User: The only tryptophan in this target, a PEP-utilising enzyme C-terminal domain-containing protein from Streptomyces sp. ISL-100, lies on a strand at the binding site.

The target is: MSLPFINDERELDQVFDALAVEHPDAWGVFVETPAAVDRLPQMLGRGISAVNVGTKDLVQFILAADRLNRDAAHFYDTQHASVLGALERVVRTGSAHGVRAKVFSLAQDLDCYRAVLPADTEYMICAHELTQCTDDSPPEEP

The starting 81-residue minibinder is: SRYFLYLRRLFLEILKSLENASEERVRRARRVLVRLARRLFSSEDEEEEYRRLKRFMEREVDEFLAALRRRRRRRHHHHHH

Structure prediction before any mutation:
Amino acid sequence: MSLPFINDERELDQVFDALAVEHPDAWGVFVETPAAVDRLPQMLGRGISAVNVGTKDLVQFILAADRLNRDAAHFYDTQHASVLGALERVVRTGSAHGVRAKVFSLAQDLDCYRAVLPADTEYMICAHELTQCTDDSPPEEP
Amino acid sequence: SRYFLYLRRLFLEILKSLENASEERVRRARRVLVRLARRLFSSEDEEEEYRRLKRFMEREVDEFLAALRRRRRRRHHHHHH
């Protein structure tokens, strides 16, 4: 099970305490904010076993591109260099802790993301923004 | 919404994990997950989804606690009065 919108290890501890979690390795997080990108090593240090990138919200917060604010929605860019850098940081941080991150991605972004992210990165493919998501197949077999 | 359905499933799985917990633990879990849902559905355009999810969680806790109380009554049936 993965917790959405956890920003740091302090919030993770508060939720685990409230839920009486005894086995953190049955849990994961969604990384959906710049704070969560920065604090991911500390959250992984709690023994969680799953990392999911909530790319929609991460893009919005990185670029200040609130899609629900019509004046700011045109700044929303899933392929922006700062977004790509944040995605790579999450995937590599996960790998350094033995956790394979799963990146939620629009189908149109897969070519771009695969060009910059490690080859063994897992994807959850969203056919439309947040309306439908399907798990991507594993990379090709050797 | 995809997040709406995900949070519903997450909540139901958490409730299953609390079948031996106190009623206070169950209510505390609801409060934490309602707070996370508020953050996720924070814009004005998402207020209806938040309210629907909150009402869902409240109803599920009421049903869960009622079922737990019935199981406790069955166990106490062996204590004759």

How do they meet?

Expert: The binder's first helix covers the target's Met1, Pro4 and Trp27, while its second runs from Ala20 and Ala18 across to Phe5. All structures and outcomes here are computed predictions, not measurements. Every mutation is in the binder, and each design is built on and compared with the incumbent, the best so far.

User: How does a design with lysine in place of Ala29 and methionine in place of Leu40, both in the second helix, compare?

Expert: It is predicted to fall far short. Ala29 grazes the target's Ala18 and Leu19, and Leu40 rests on Phe5. The variant has no reliable pose, so crowding by the long lysine is only a guess.

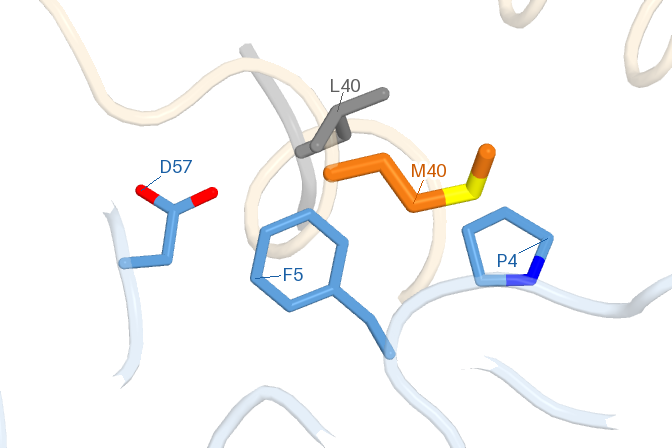
Methionine in place of Leu40 near the target's Pro4, Phe5 and Asp57, with the old side chain gray, the new orange and target residues blue. Throughout, dashed lines are the polar contacts of just the one model drawn; the text follows the consensus of the predictions, so the two can differ.

User: Does binding improve with methionine in place of Glu13 and glutamate in place of Arg25?

Expert: No, predicted binding declines sharply, leaving the pose uncertain. Glu13 lies against the target's Met1, and Arg25 hydrogen-bonds to the backbone of Asp17 and Ala18. Glutamate cannot donate those bonds and may repel Asp17.

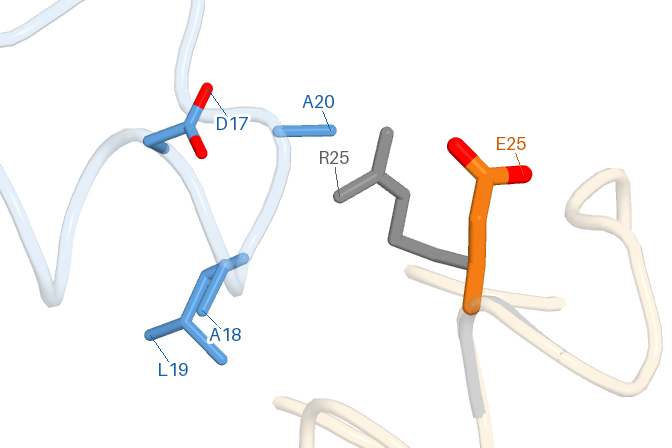
Glutamate in place of Arg25, overlaid on the earlier pose, beside the target's Asp17 and Ala18.

User: Do lysine in place of Arg2 and leucine in place of Ile14, in the first helix, strengthen, weaken or preserve binding?

Expert: They weaken it, by this estimate. Arg2 touches the target's Cys133, and Ile14 sits against Leu19 and Trp27. Both mutations are conservative, and no dependable pose emerges to explain the loss.

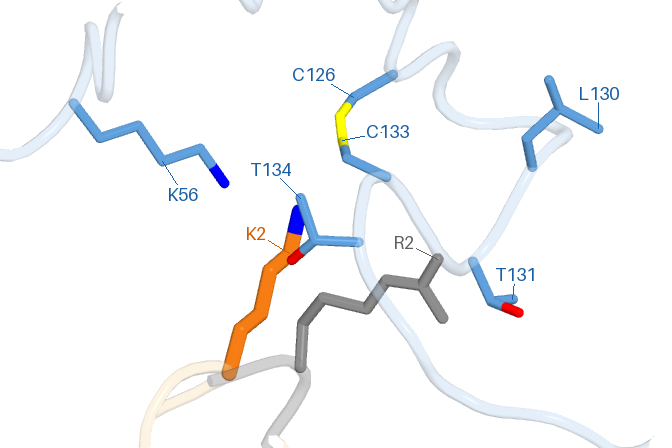
Lysine in place of Arg2, near the target's Thr131 and Cys133.

User: What affinity change is expected from tryptophan in place of Ile14 and valine in place of Leu36?

Expert: A large predicted decrease, with no trustworthy pose. Tryptophan may be too bulky beside the target's Leu19 and Trp27, while valine could shorten Leu36's already marginal reach toward Pro4, Phe5 and Ile6.

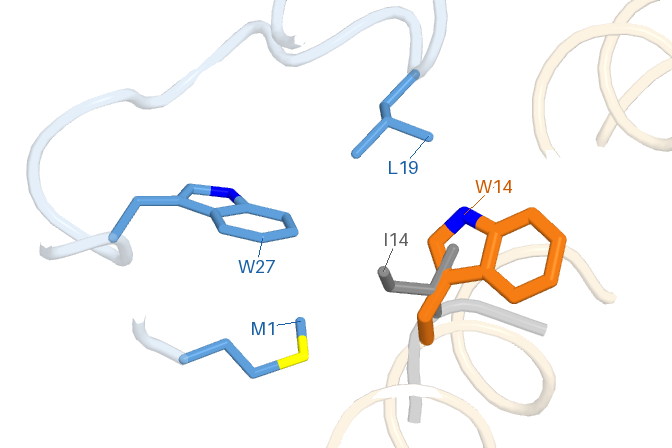
Tryptophan in place of Ile14, overlaid on the earlier pose, beside the target's Leu19 and Trp27.

User: Do lysine in place of Tyr3 and arginine in place of Ser42 compromise recognition?

Expert: No, predicted recognition improves, and this becomes the incumbent. Lys3 gives up tyrosine's hydrogen bond to the target's Glu32 and only brushes Asp57, and the binder's Leu7 leaves Pro4. But where Ser42 has no steady partner, arginine reaches from the loop after the second helix to form a salt bridge with Asp57 and lie against Phe61. Added positive charge plausibly suits this acidic patch.

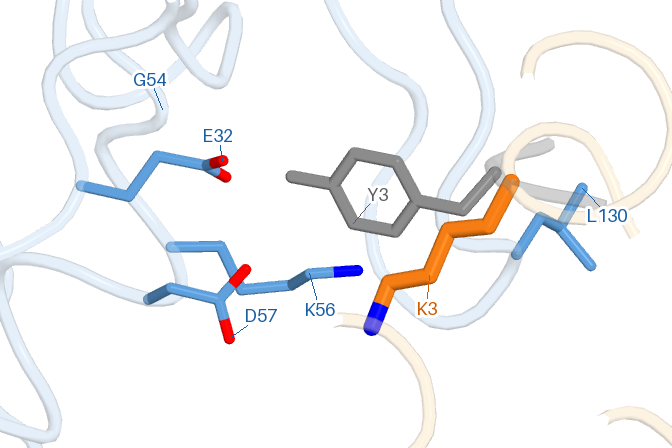
Lysine in place of Tyr3, near the target's Glu32 and Asp57.

User: With histidine in place of Leu10 and glutamine in place of Asp45, is the binder stronger or weaker?

Expert: Much weaker in the model, which cannot place it reliably. Asp45, in the third helix, has no regular target contact. Leu10 nestles against the target's Met1 and Trp27, a greasy surface that probably suits polar histidine poorly.

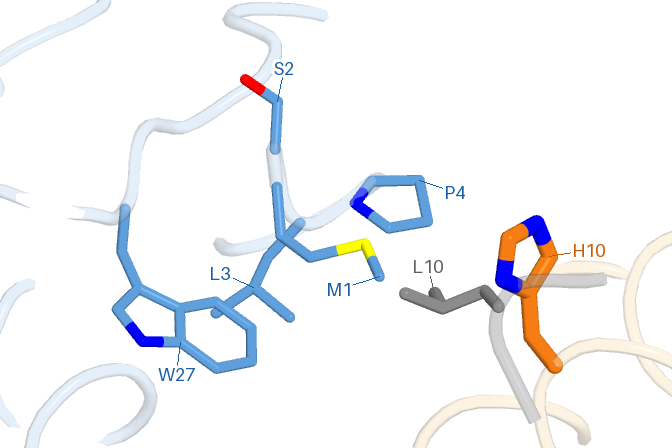
Histidine in place of Leu10, near the target's Met1 and Trp27.

User: How do tyrosine in place of Leu36 and arginine in place of Leu40 compare with the incumbent?

Expert: They fall far short in predicted affinity. Tyr36 turns a glancing contact into packing on the target's Ile6. Arg40 keeps leucine's contacts with Pro4 and Phe5 and adds salt bridges to Glu32 and Asp57, while the binder's Arg28 stops packing against Asp17. The contacts hardly explain the loss, though burying charge beside Phe5 may be costly.

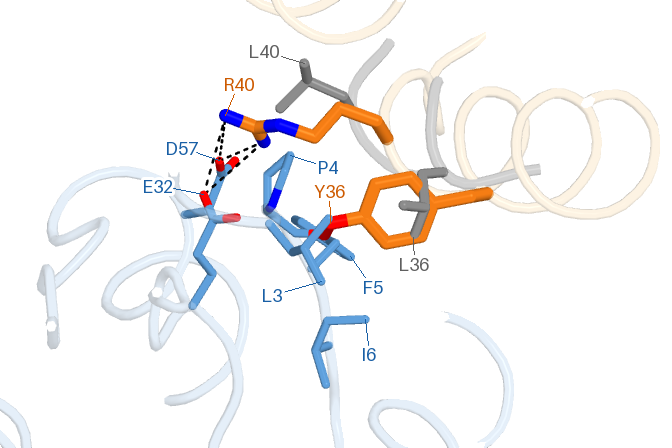
Tyrosine in place of Leu36 and arginine in place of Leu40, around the target's Phe5, Ile6, Glu32 and Asp57.

User: Is binding improved by serine in place of Arg25 and aspartate in place of Arg28?

Expert: No, it is computed to drop steeply. Both short side chains merely skim the target's Ala18. Gone are Arg25's backbone hydrogen bond to Asp17, its contact with Ala20, and Arg28's salt bridge to Asp17, which aspartate may instead repel.

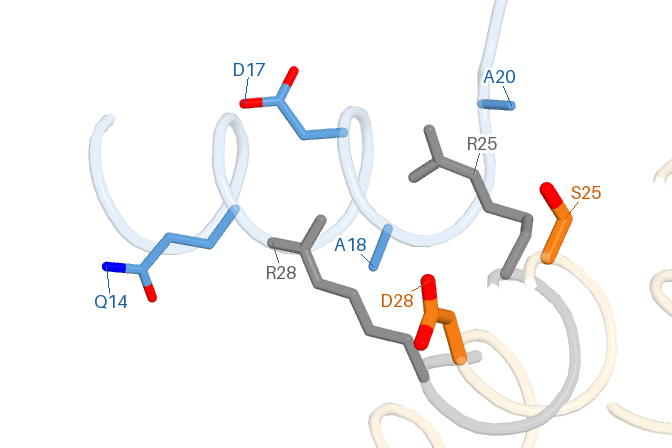
Serine in place of Arg25 and aspartate in place of Arg28, near the target's Asp17, Ala18 and Ala20.

User: What is your estimate for asparagine in place of Arg39 and isoleucine in place of Arg42?

Expert: They greatly weaken predicted binding, and the pose is unresolved. Arg39 lies on the target's Phe5, hydrogen-bonds to its backbone and pairs with Glu11, while Arg42 pairs with Asp57. Neutral replacements cannot keep those salt bridges.

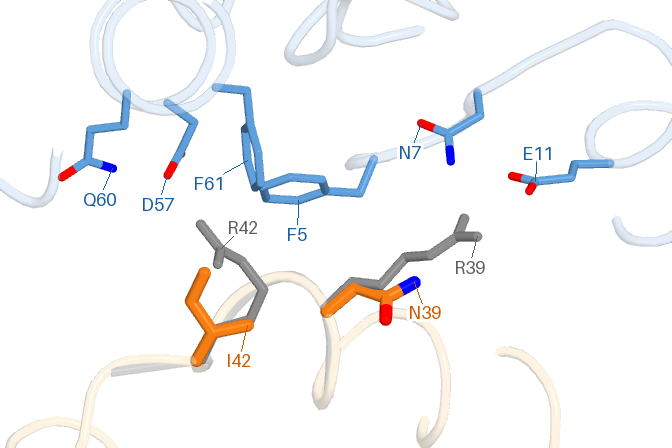
Asparagine in place of Arg39 and isoleucine in place of Arg42, overlaid on the earlier pose, near the target's Phe5, Glu11 and Asp57.

User: What change is expected with glycine in place of Arg25 and tyrosine in place of Arg39?

Expert: A large decrease in modelled affinity, without a credible pose. Glycine has no side chain to reach the target's Asp17 and tends to loosen helices. Tyrosine might cover Phe5, but offers Glu11 no charge.

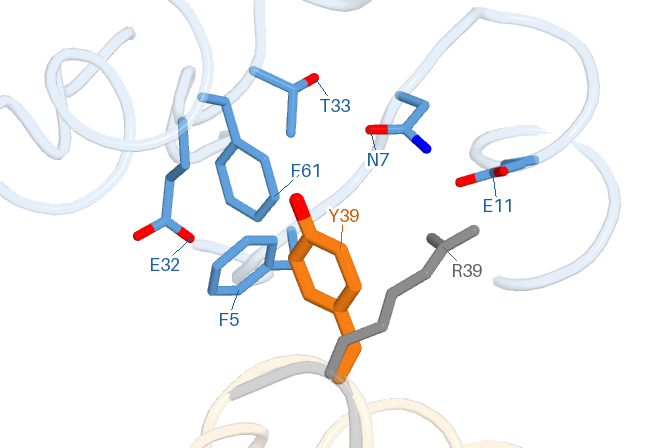
Tyrosine in place of Arg39, overlaid on the earlier pose, near the target's Phe5 and Glu11.

User: Is recognition compromised by glutamine in place of Arg25 and histidine in place of Ser43?

Expert: No, it is predicted to improve greatly, making this the incumbent. Gln25 keeps the contact with the target's Ala20 and hydrogen-bonds to the backbone of both Asp17 and Ala18, where arginine now reaches only Asp17's. This suggests that position 25 needs a long donor more than a charge. In the loop, His43 settles against Leu68, where serine has no lasting contact, so either mutation could drive the gain.

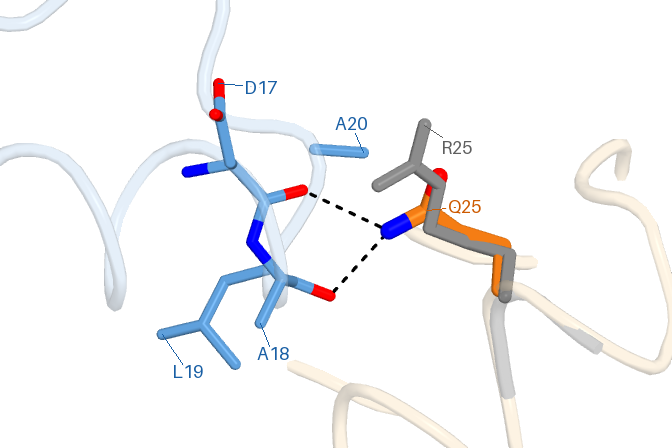
Glutamine in place of Arg25, beside the target's Asp17, Ala18 and Ala20.

User: Would asparagine in place of Arg28 and phenylalanine in place of Leu33 give a stronger or weaker binder?

Expert: A far weaker one, as modelled. Asn28 scarcely reaches the target's Ala18, which arginine lies against. Phe33 keeps leucine's contact with Leu19, but the binder shifts: Gln25 loses Ala20 and its bond to Ala18, and Val32 leaves Ala18. The rigid ring may be wedging the helix away.

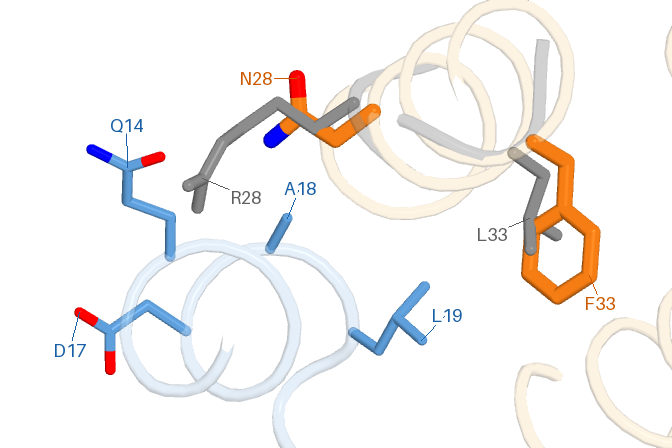
Asparagine in place of Arg28 and phenylalanine in place of Leu33, near the target's Ala18 and Leu19.

User: How does the design with lysine in place of Arg28 and asparagine in place of Arg39 compare?

Expert: Its predicted affinity is far below the incumbent's. Lys28 stays on the target's Ala18 and gains a salt bridge to Asp17. Asn39 still touches Phe5 but loses the backbone hydrogen bond and the Glu11 salt bridge, making it the likelier cause.

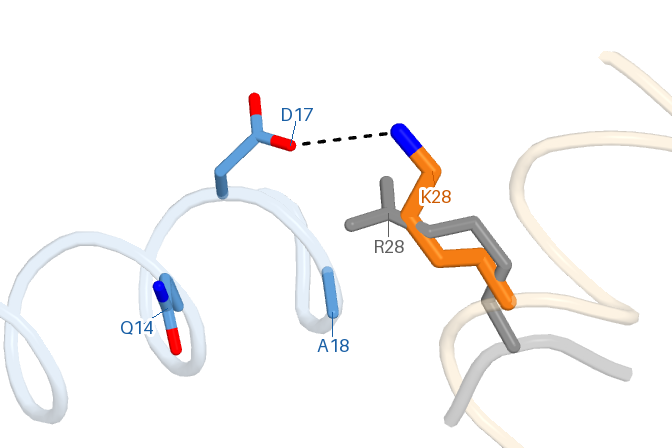
Lysine in place of Arg28, near the target's Asp17 and Ala18.

User: Does binding improve with tyrosine in place of Lys3 and phenylalanine in place of Leu10?

Expert: No, the predicted decline is large. Lys3 rests on the target's Thr131 in the incumbent, whereas the restored tyrosine finds no steady partner. Phe10 keeps Met1 and Trp27 and adds Leu3, so its extra contact need not mean a better fit.

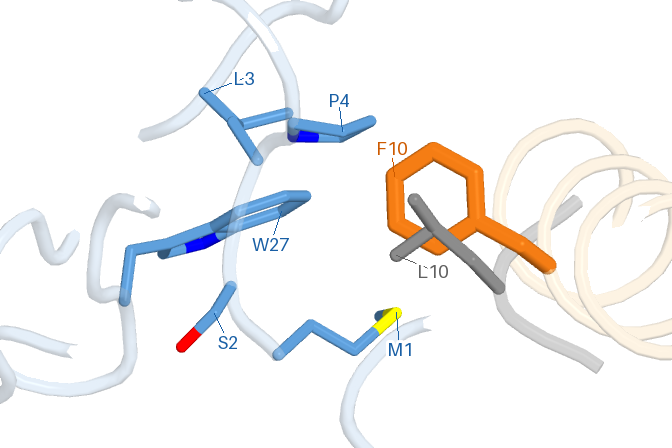
Phenylalanine in place of Leu10, near the target's Met1, Leu3 and Trp27.

User: Do glutamate in place of Leu10 and methionine in place of Leu18 strengthen, weaken or preserve binding?

Expert: They weaken it greatly, by this estimate. Glu10 keeps the target's Met1 but loses Trp27, and Met18 drops leucine's faint contact with Leu19 and Ala20. The binder's Ile14 picks up Met1, which apparently cannot offset putting charge on a nonpolar patch.

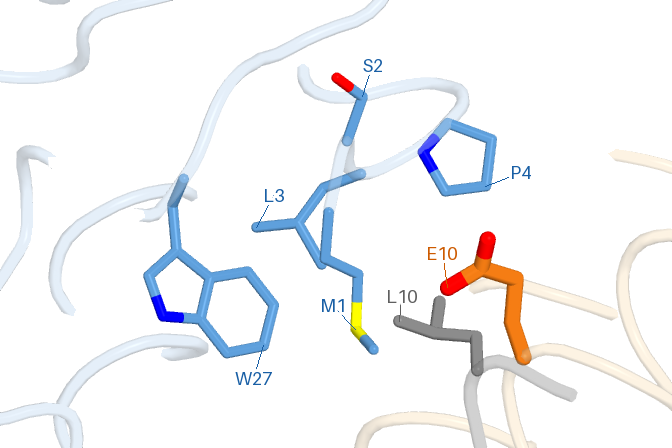
Glutamate in place of Leu10, near the target's Met1 and Trp27.

User: What is expected from alanine in place of Leu10 and glutamine in place of Glu13?

Expert: A large fall in computed affinity. Ala10 touches the target's Met1 but no longer reaches Trp27. Gln13 gains Met1, which Glu13 does not hold steadily in this incumbent, and so does Ile14. Covering Met1 seems a poor substitute for leucine's fit against the tryptophan.

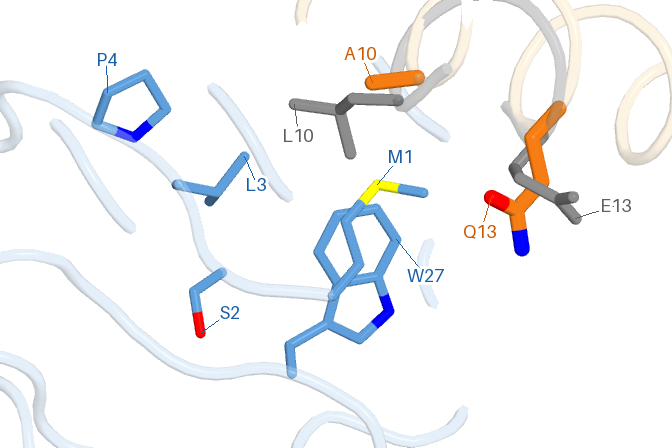
Alanine in place of Leu10 and glutamine in place of Glu13, near the target's Met1 and Trp27.

User: Do lysine in place of Ala21 and methionine in place of Leu33 compromise recognition?

Expert: No, modelled recognition improves, and this becomes the incumbent. Ala21, in the loop between the first two helices, has no stable contact, but lysine lies against the target's Ala20 and forms a salt bridge with Glu22. Met33 keeps Leu19, perhaps flexing where phenylalanine cannot, and the binder's Leu7 regains Pro4. Neither mutation can be credited alone.

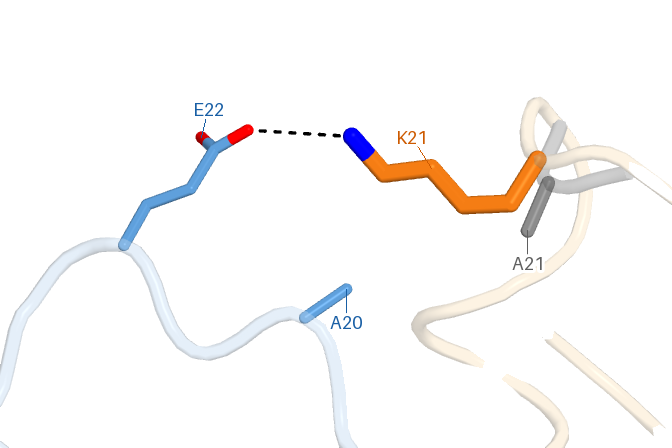
Lysine in place of Ala21, beside the target's Ala20 and Glu22.

User: With methionine in place of Ser17 and glutamine in place of Glu46, is the binder stronger or weaker?

Expert: Neither; predicted binding is comparable, so the incumbent stays. Met17 adds contacts with the target's Met1 and Trp27 that serine lacks, without evident benefit. Position 46, in the third helix, has no steady contact either way.

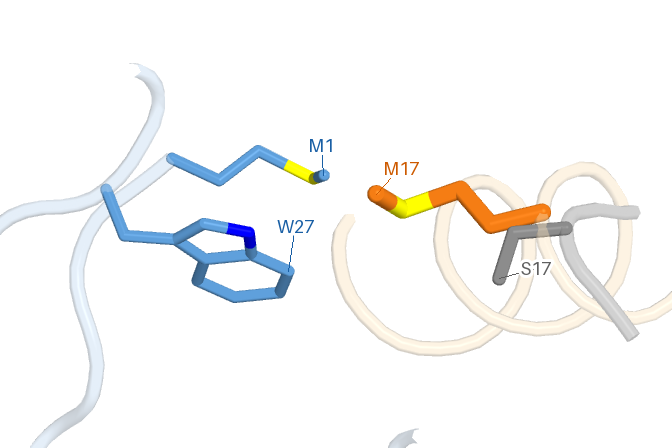
Methionine in place of Ser17, near the target's Met1 and Trp27.

User: Which design is best overall?

Expert: The one carrying Lys3, Lys21, Gln25, Met33, Arg42 and His43. It is predicted to bind far better than the start, with a confidently modelled interface.

Its sequence is: SRKFLYLRRLFLEILKSLENKSEEQVRRARRVMVRLARRLFRHEDEEEEYRRLKRFMEREVDEFLAALRRRRRRRHHHHHH

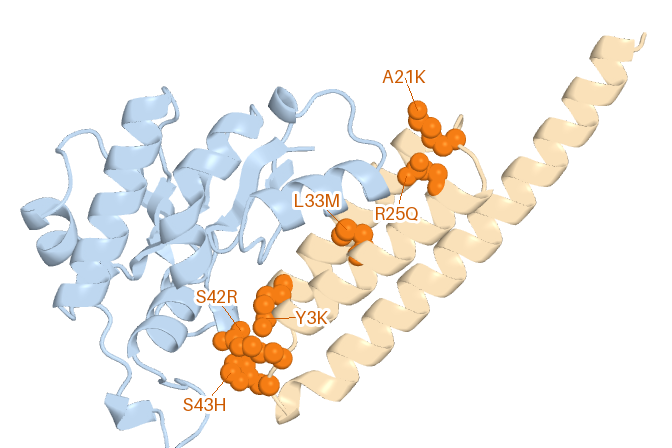
The final complex, with the target pale blue, the binder pale orange and side chains that differ from the start as orange spheres.

User: What does this target want from a binder?

Expert: The predictions favor a nonpolar center of medium-sized side chains: the binder's Leu10 and Ile14 on the target's Trp27, Met33 on Leu19, Val32 on Val15 and Ala18, Leu36 on Ile6, and Leu40 on Phe5. The binder's Tyr6, unchanged throughout, hydrogen-bonds to the target's Ser2 backbone and covers Phe30.

Around that center, they favor long, positive side chains facing the target's acids: Lys21 to Glu22, Arg28 to Asp17, Arg39 to Glu11 and Arg42 to Asp57. The binder's Gln25 supplies a neutral donor for the backbone of Asp17 and Ala18, and His43 meets Leu68.

Mutations come in pairs here, so individual effects are inferred. Still, the predictions argue against aromatic bulk or charge in the center, shrinking Leu10, short or acidic residues at positions 25 and 28, and giving up Arg39.